Designing a nanobody against bacterial ribosomal protein bS20

The starting design is a nanobody of 124 residues that sits against a helical surface of its target, bS20, a protein of the bacterial small ribosomal subunit.

Target sequence: MPNIKQAKKRVVTQSFQRTKNHSFKTEMRSAVRKVEGLISEDKKEEAQDALETAFRKIDKAVSKGLIHRNNGNRHKSRLHKKVQNLSA

Starting design: QVQLQESGGGLVQAGGSLRLSCTTSGFTSALGVDSWFRQAPGEEREFVGEIESFGGSTRYADSVKGRFTISRDNAKNTFYLQMNSLKTEDTAVYYCARRKTLYRSDDESEYDPWGQGTQVTVSS

Folding the sequences together gives this model.
């Protein structure tokens, strides 16, 4: 059974991990919103670059277990189709 | 730098089948489009079909739709053009090419690199 000192250390460590995981998820959501914003402004090249960043952050969140692979693929598929449908 | 190499060209009888391969060397993005083009003697280069790096969605020229199929083997860094029900009109040099942009573009500069080409000849 952990003593009070070990229990406090464990709580602090778990809080740091939760803060770090929240930051990763926030970065992913921000990258997704950036792609959508650039699409709505018809900024084709910038949307393409932002999409690459969003894919990397979605893959990172999946690999860290923060979102399920199916959810990650759904995000990627939706964004990919929107960028693909931008006119030449 | 990314390089593309076609293989599998040759002589085949009308009604027959042939599979072309395009092997990629070097780093490729998870995004982009891998395409097949062809050029018959005295003609301009013609789009045949394409496959997206993500999701594997395909698109084909009307002249080959239903007869040609594009697929990918990511473990081998290779994508394929399966050509069935071949016609003499399919005789051409076939090229593979890659573009980074996901939206359609008529600008050939969007395709980099290009393969060297492989001859397909459909007889009789």
């Amino acid at each position: 059974m952990p003593n009070i000192k070990q229990a406090k250390k464990r709580v602090v460590t778990q809080s740091f991990q939760r803060t770090k995981n929240h930051s990763f998820k926030t970065e992913m959501r921000s990258a997704v919103r950036k792609v959508e914003g650039l699409i709505s402004e018809d900024k084709k090249e910038e949307a393409q670059d932002a999409l690459e960043t969003a894919f990397r952050k979605i893959d990172k969140a999946v690999s860290k277990g923060l979102i399920h692979r199916n959810n990650g693929n759904r995000h990627k598929s939706r964004l990919h189709k929107k960028v693909q449908n931008l006119s030449a | 730098q990314v390089q593309l190499q076609e293989s599998g060209g040759g002589l085949v009888q009308a009604g027959g089948s042939l599979r072309l391969s395009c092997t990629t060397s070097g780093f490729t993005s998870a995004l982009g489009v891998d395409s097949w083009f062809r050029q018959a003697p005295g003609e301009e280069r013609e789009f045949v079909g394409e496959i997206e790096s993500f999701g594997g969605s395909t698109r084909y020229a009307d002249s080959v739709k239903g007869r040609f199929t594009i697929s990918r083997d990511n473990a081998k860094n290779t994508f394929y053009l399966q050509m069935n029900s071949l016609k003499t009109e399919d005789t051409a040099v076939y090229y593979c090419a890659r573009r980074k942009t996901l939206y359609r573009s008529d600008d050939e500069s969007e395709y980099d690199p290009w393969g060297q080409g492989t001859q397909v000849t459909v007889s009789s």

Residues are numbered sequentially along each chain, not by an antibody scheme. All structures here are computed, and no measurement confirms the predicted direction of any change in binding.

In CDR1, binder L31 rests against target L51, E52 and F55. In CDR2, binder E52 hydrogen-bonds to target H80 and Q84, while binder F54 lies among target F55, K76, S77 and H80. In CDR3, binder K100 and L102 make backbone hydrogen bonds to target Q48. L102 also nestles against target H80, V83 and Q84, and binder Y103 leans on target K44. Note that each chain has its own E52.

Mutations are always in the binder. Each mutant is made from, and compared with, the best design so far, called the reference.

1. What does F54W+T101V do to the starting design? Prediction: a loss, so the reference is unchanged. Tryptophan puts a larger ring where F54 fits among target F55, K76, S77 and H80. Valine removes the hydroxyl of T101, a residue that only grazes target Q48. The mutant has no reliable modelled position on the target, so its contacts are unknown. Crowding at position 54 is plausible, but the two mutations cannot be separated.

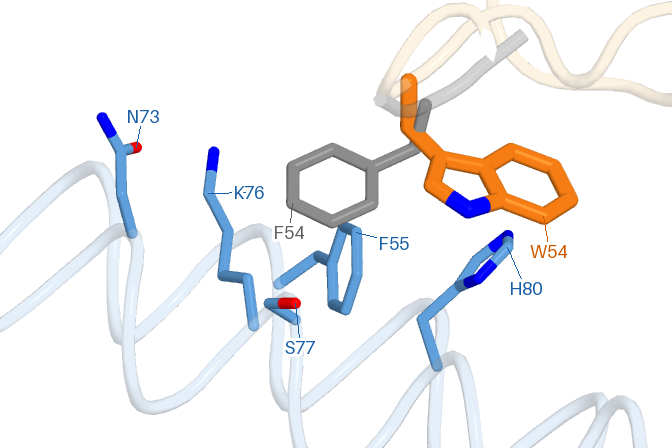
F54W overlaid on the reference pose near target F55, N73, K76, S77 and H80, with the old side chain gray, the new one orange and target residues blue. These views use one predicted model apiece and draw its polar contacts as dashes; some don't hold up in repeat predictions, and the text doesn't count them.

2. How does G55T+L102I compare? Prediction: it scores above the starting design and becomes the reference. Binder G55 has no lasting contact, whereas threonine brushes target H80. Isoleucine keeps leucine's backbone hydrogen bond to target Q48 and its packing against H80, V83 and Q84. Elsewhere, binder E52 loses its hydrogen bond to target Q84. Both new residues branch close to the backbone and may steady their loops, but the contacts do not clearly explain the gain.

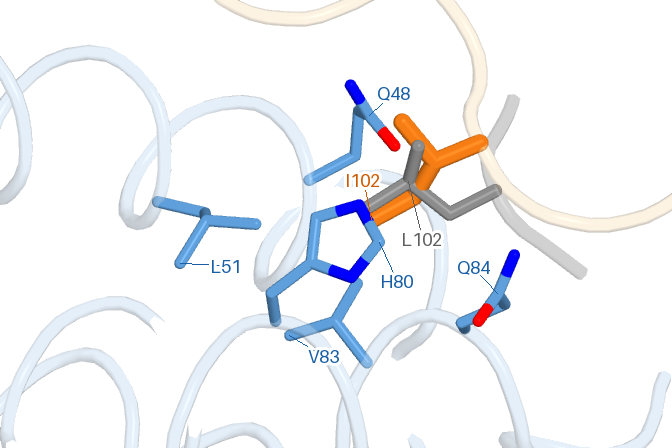
L102I beside target Q48, L51, H80, V83 and Q84.

3. What follows from E52Q+I102A? Prediction: the calculation strongly disfavors the pair. In the reference, binder E52 hydrogen-bonds to target H80, and I102 covers target H80, V83 and Q84. The mutant cannot be placed with confidence. Glutamine retains glutamate's length and can still form hydrogen bonds, while alanine removes most of a hydrophobic side chain. That makes I102A the likelier cause, though this pair alone cannot establish it.

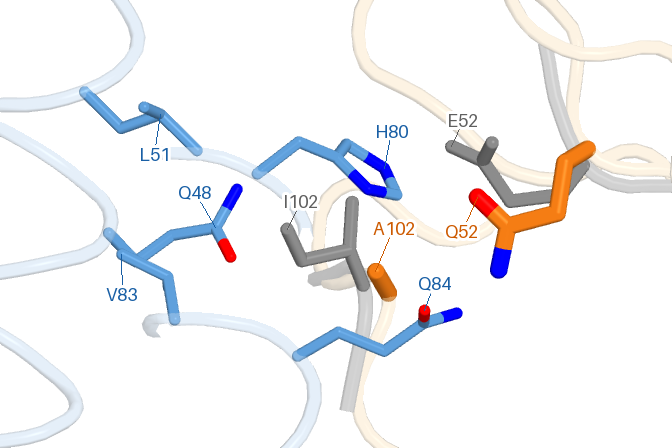
I102A and E52Q overlaid on the reference pose, with target Q48, L51, H80, V83 and Q84.

4. Does K100Y+Y103N help or hurt? Prediction: it scores far below the reference. There, binder K100 forms a salt bridge with target D49 as well as its backbone bond to Q48, and Y103 lies against target K44. No dependable arrangement emerges for the mutant. Tyrosine cannot supply lysine's positive charge, and asparagine offers much less packing surface than an aromatic ring, so either change could be costly.

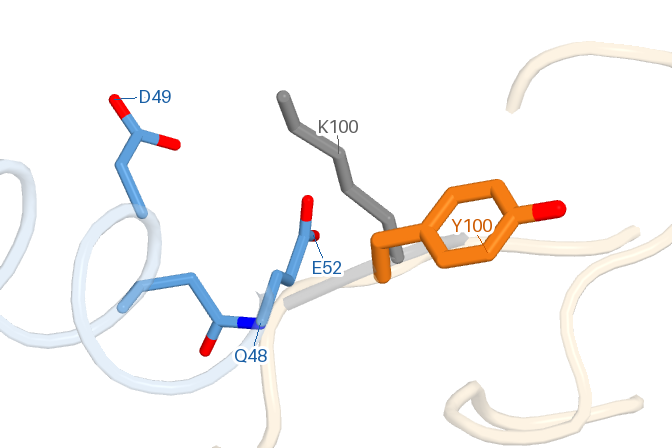
K100Y superimposed on the reference pose near target Q48, D49 and E52.

5. What happens with F54S+I102S? Prediction: a large loss. Binder F54 and I102 both press on target H80, with F54 also reaching target F55 and I102 reaching target V83. Serine is small and polar, a poor substitute for either when it comes to covering nonpolar surface. The mutant's placement is uncertain, which is consistent with lost packing, although each mutation's share is unknown.

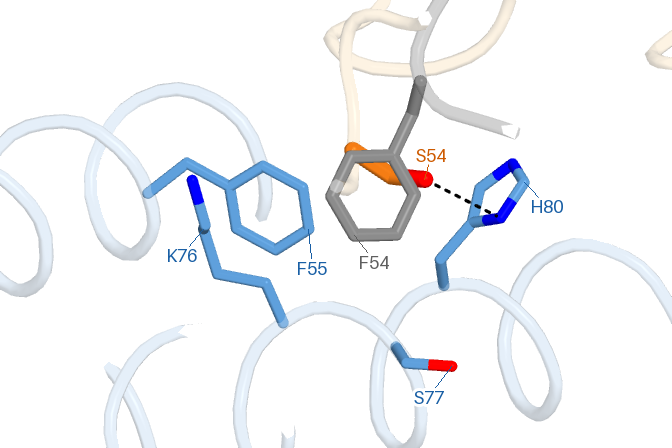
F54S with target F55, K76, S77 and H80.

6. How does L31Y+T101H fare? Prediction: it is heavily disfavored. Binder L31 normally sits against target L51, E52 and F55, and T101 lies at the edge of target Q48. Both mutations introduce rigid rings bearing polar groups, and the calculation finds no convincing way to seat the result. One or both rings may be the wrong shape for the available space.

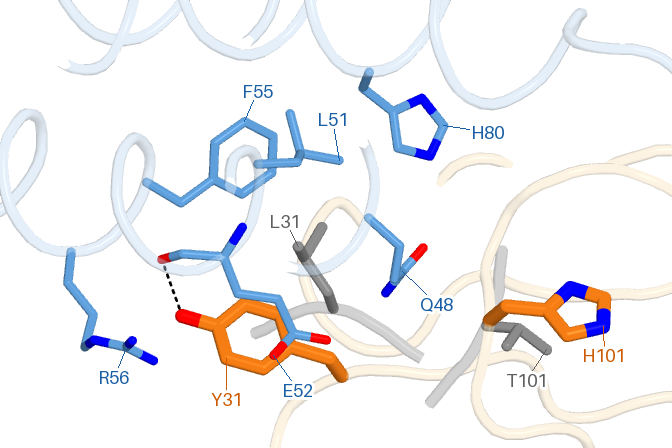
L31Y and T101H among target Q48, L51, E52, F55, R56 and H80.

7. What is the effect of K100E+Y103F? Prediction: the mutant falls far below the reference. Glutamate reverses the charge of the lysine that pairs with target D49, in a patch that also holds target E52. Phenylalanine keeps the ring that meets target K44 and drops only its hydroxyl. Repulsion at position 100 is the more natural explanation, but the mutations are not isolated and there is no trustworthy structure to inspect.

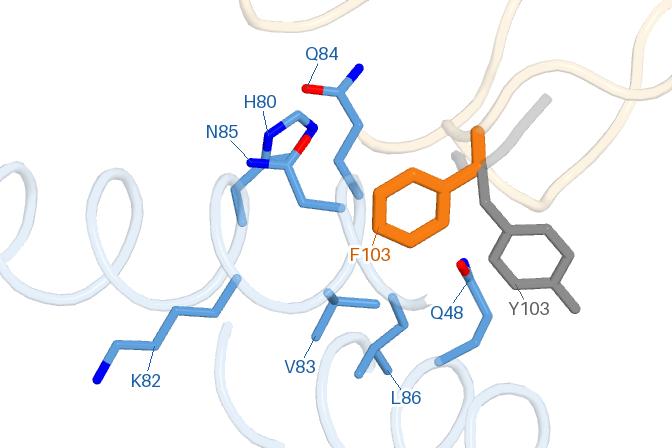
Y103F laid onto the reference pose, with target residues including Q48, H80, V83 and Q84.

8. What does I102A do on its own? Prediction: a large loss. Isoleucine packs against target H80, V83 and Q84, and with alanine the binder has no well-defined position. Alanine could in principle still make the backbone hydrogen bond to target Q48, so the result suggests that the hydrophobic side chain matters in its own right. This mutation is enough to account for the direction of mutant 3.

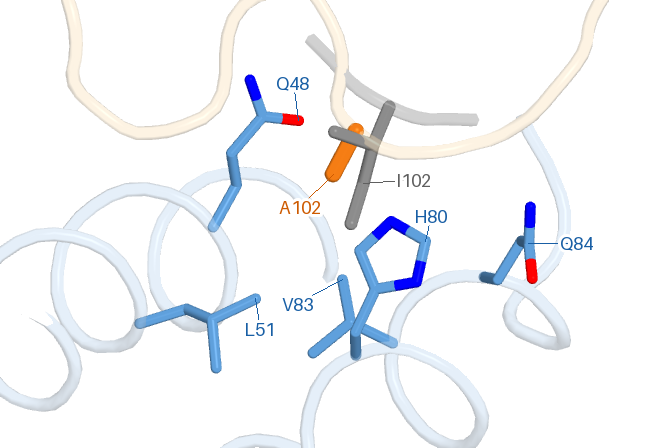
I102A next to target Q48, L51, H80, V83 and Q84.

9. How does the calculation treat F54Y? Prediction: it is strongly disfavored. The only addition is a hydroxyl at the tip of the ring that lies among target F55, K76, S77 and H80, yet the complex can no longer be modelled reliably. The site may lack room for that group, or may bury it without a hydrogen-bond partner. A chemically conservative swap can still be disruptive in a close fit.

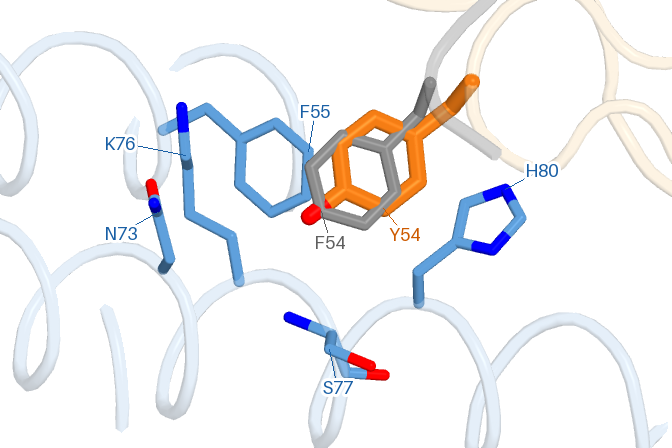
F54Y surrounded by target F55, N73, K76, S77 and H80.

10. And F54Y+I102F together? Prediction: the pair scores far below the reference. Phenylalanine puts a broad, flat ring where isoleucine meets target H80, V83 and Q84, and the new contacts cannot be read with any confidence. Since F54Y already produces a large predicted loss alone, this shows only that I102F does not rescue it.

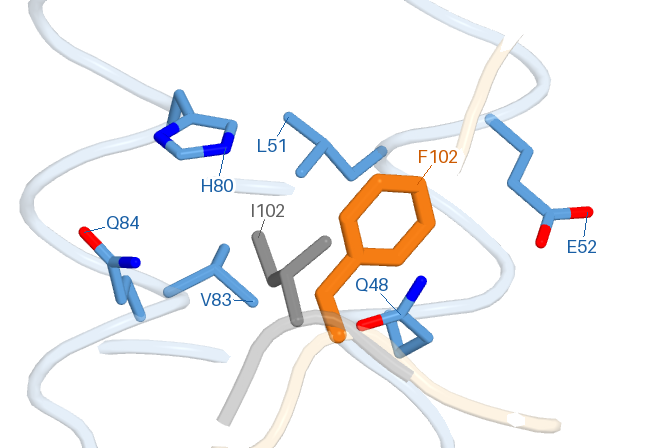
I102F overlaid on the reference pose beside target Q48, L51, E52, H80, V83 and Q84.

11. What comes of L31W? Prediction: a large loss. Leucine lies against target L51, E52 and F55, a partly nonpolar surface suited to a compact aliphatic side chain. Tryptophan is also hydrophobic but much bigger and stiffer, and the mutant finds no settled placement. The likely lesson is that size and shape matter at position 31, beyond hydrophobic character.

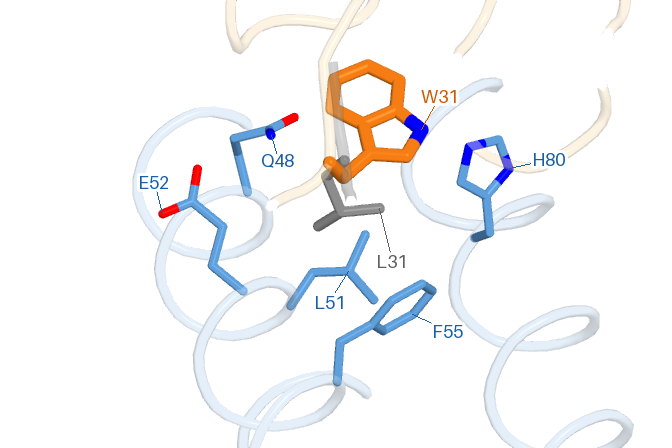
L31W superimposed on the reference pose near target Q48, L51, E52, F55 and H80.

12. Where does L31V+I102H land? Prediction: far below the reference. Valine is shorter than leucine and may fall short of target L51 and F55. Histidine brings a polar ring to the spot where isoleucine covers target V83 and its neighbors. Either could spoil the packing, and with no credible model of the complex, the cause remains open.

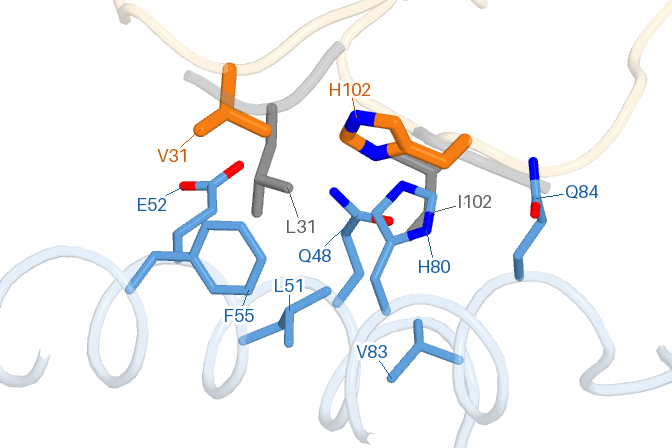
I102H and L31V laid onto the reference pose, with target Q48, L51, E52, F55, H80, V83 and Q84.

13. What does E52N+D112S change? Prediction: the calculation disfavors it by a wide margin. Binder E52 hydrogen-bonds to target H80, while binder D112 in CDR3 has no consistent contact with the target. How the mutant sits is unresolved. Asparagine is a carbon shorter than glutamate and may not reach H80, although D112S could also act indirectly by altering the shape of its loop.

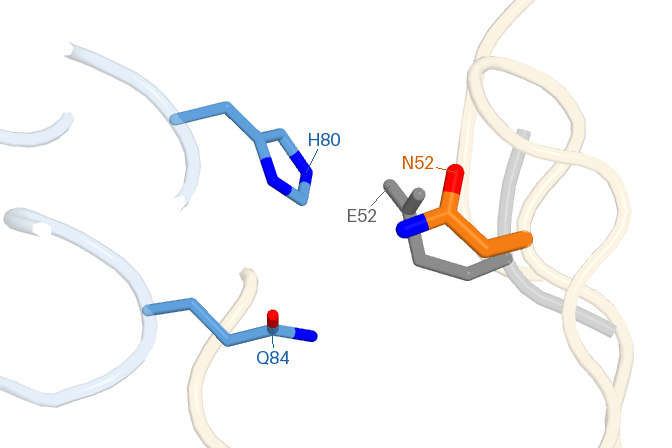
E52N overlaid on the reference pose beside target H80 and Q84.

14. How does L31F+I102S perform? Prediction: a large loss. Phenylalanine adds bulk where leucine meets target L51, E52 and F55, and serine removes the hydrophobic surface facing target H80, V83 and Q84. The calculation yields no firm binding geometry. Given the result for I102A, shrinking position 102 could be sufficient, so L31F cannot be judged separately.

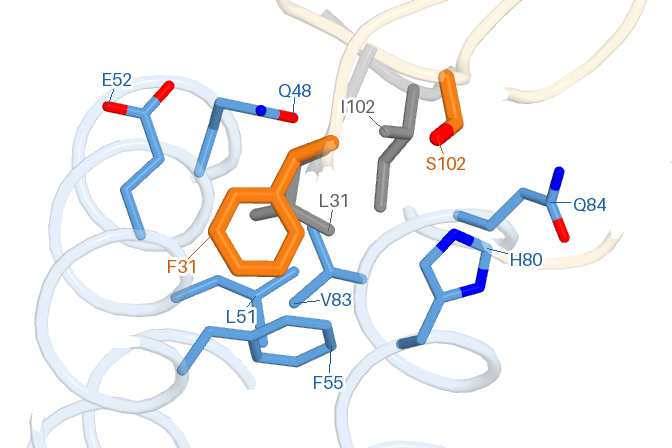
L31F and I102S superimposed on the reference pose among target Q48, L51, E52, F55, H80, V83 and Q84.

15. What does E52Q do on its own? Prediction: it is favored, and joins G55T+L102I in the reference. Glutamine keeps the hydrogen bond to target H80 and adds packing against H80 and Q84. Binder T55 now rests on target H80, and binder T101 on target Q48. A neutral amide is generally easier to bury than a carboxylate, which may let the loops settle closer. In mutant 3, any such benefit is evidently masked by I102A.

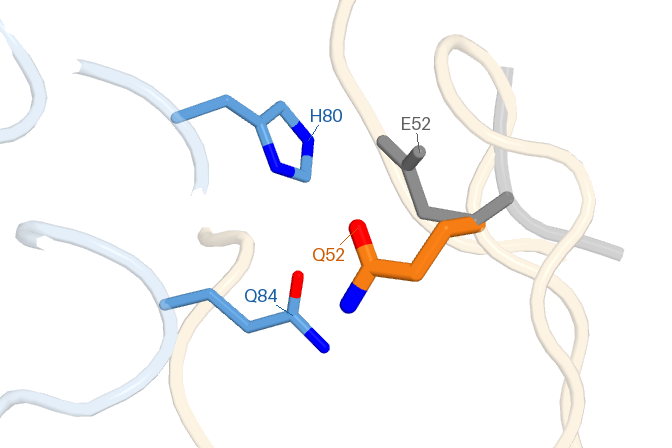
E52Q with target H80 and Q84.

16. What results from K100R+T101L? Prediction: a gain, and both mutations are carried forward. In the reference containing E52Q, binder K100 shows only its backbone hydrogen bond to target Q48. Arginine keeps that bond, forms salt bridges with target D49 and E52, and lies along that same glutamate. Leucine at 101 packs against target Q48, as threonine does. Arginine's long reach and broad charged group seem well suited to this acidic patch, though T101L may contribute too.

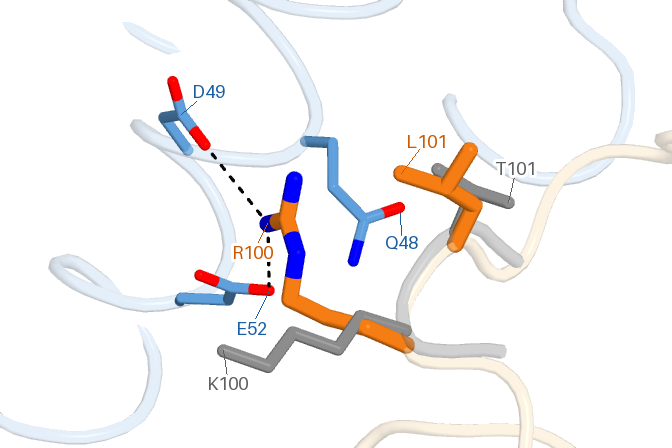
K100R and T101L near target Q48, D49 and E52.

17. How does T55Q+L101S compare? Prediction: it scores far below the reference, which is retained. Binder position 55 trades packing on target H80 for a hydrogen bond to S77. Position 101 trades packing on target Q48 for hydrogen bonds to Q48 and Q84. Binder I102 gains contact with target Q48 but loses L51, and packing also disappears between binder Q52 and target Q84 and between binder R100 and target E52. The new hydrogen bonds, which must compete with water, probably fail to repay the lost packing.

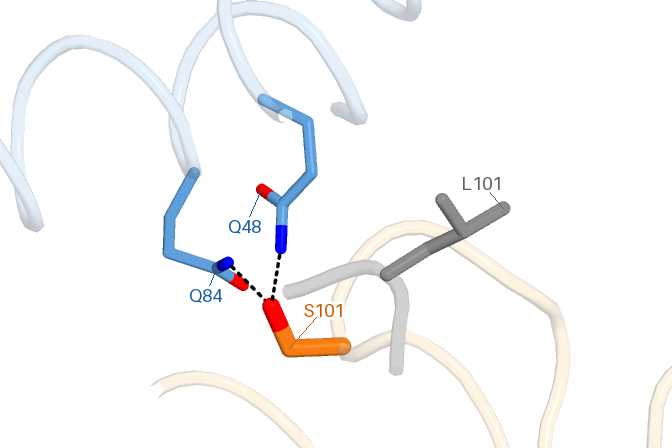
L101S beside target Q48 and Q84.

The best design overall is mutant 16, which carries E52Q+G55T+K100R+T101L+L102I. It scores far above the starting design, and its interface is predicted with moderate confidence.

Final design: QVQLQESGGGLVQAGGSLRLSCTTSGFTSALGVDSWFRQAPGEEREFVGEIQSFTGSTRYADSVKGRFTISRDNAKNTFYLQMNSLKTEDTAVYYCARRRLIYRSDDESEYDPWGQGTQVTVSS

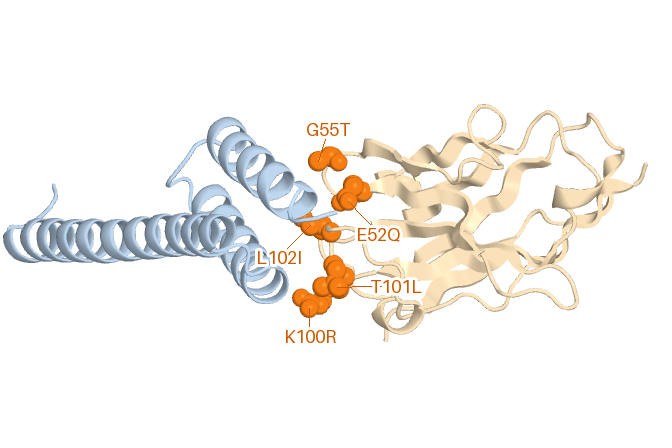
The whole final complex, with the target pale blue, the binder pale orange and the side chains that differ from the start as orange spheres.

For this target, the predictions favor closely fitted hydrophobic side chains at binder positions 31, 54 and 102. That means leucine at 31 against target L51, E52 and F55, phenylalanine at 54 against target F55, K76 and H80, and a branched aliphatic residue such as isoleucine at 102 against target L51, H80, V83 and Q84.

Around these, they favor neutral glutamine at binder position 52, long enough to hydrogen-bond to target H80. The best design also has arginine at 100 facing target D49 and E52, threonine at 55 against target H80 and leucine at 101 against target Q48, although each of these is supported only as part of a pair. It preserves the backbone hydrogen bonds from positions 100 and 102 to target Q48, and binder Y103 lies against target K44 and Q84.

The clearest things to avoid, according to the single mutants, are tryptophan at 31, tyrosine at 54 and alanine at 102. The paired mutants also caution against removing or reversing the positive charge at 100, shortening the side chain at 52, and exchanging packing at 55 and 101 for extra hydrogen bonds.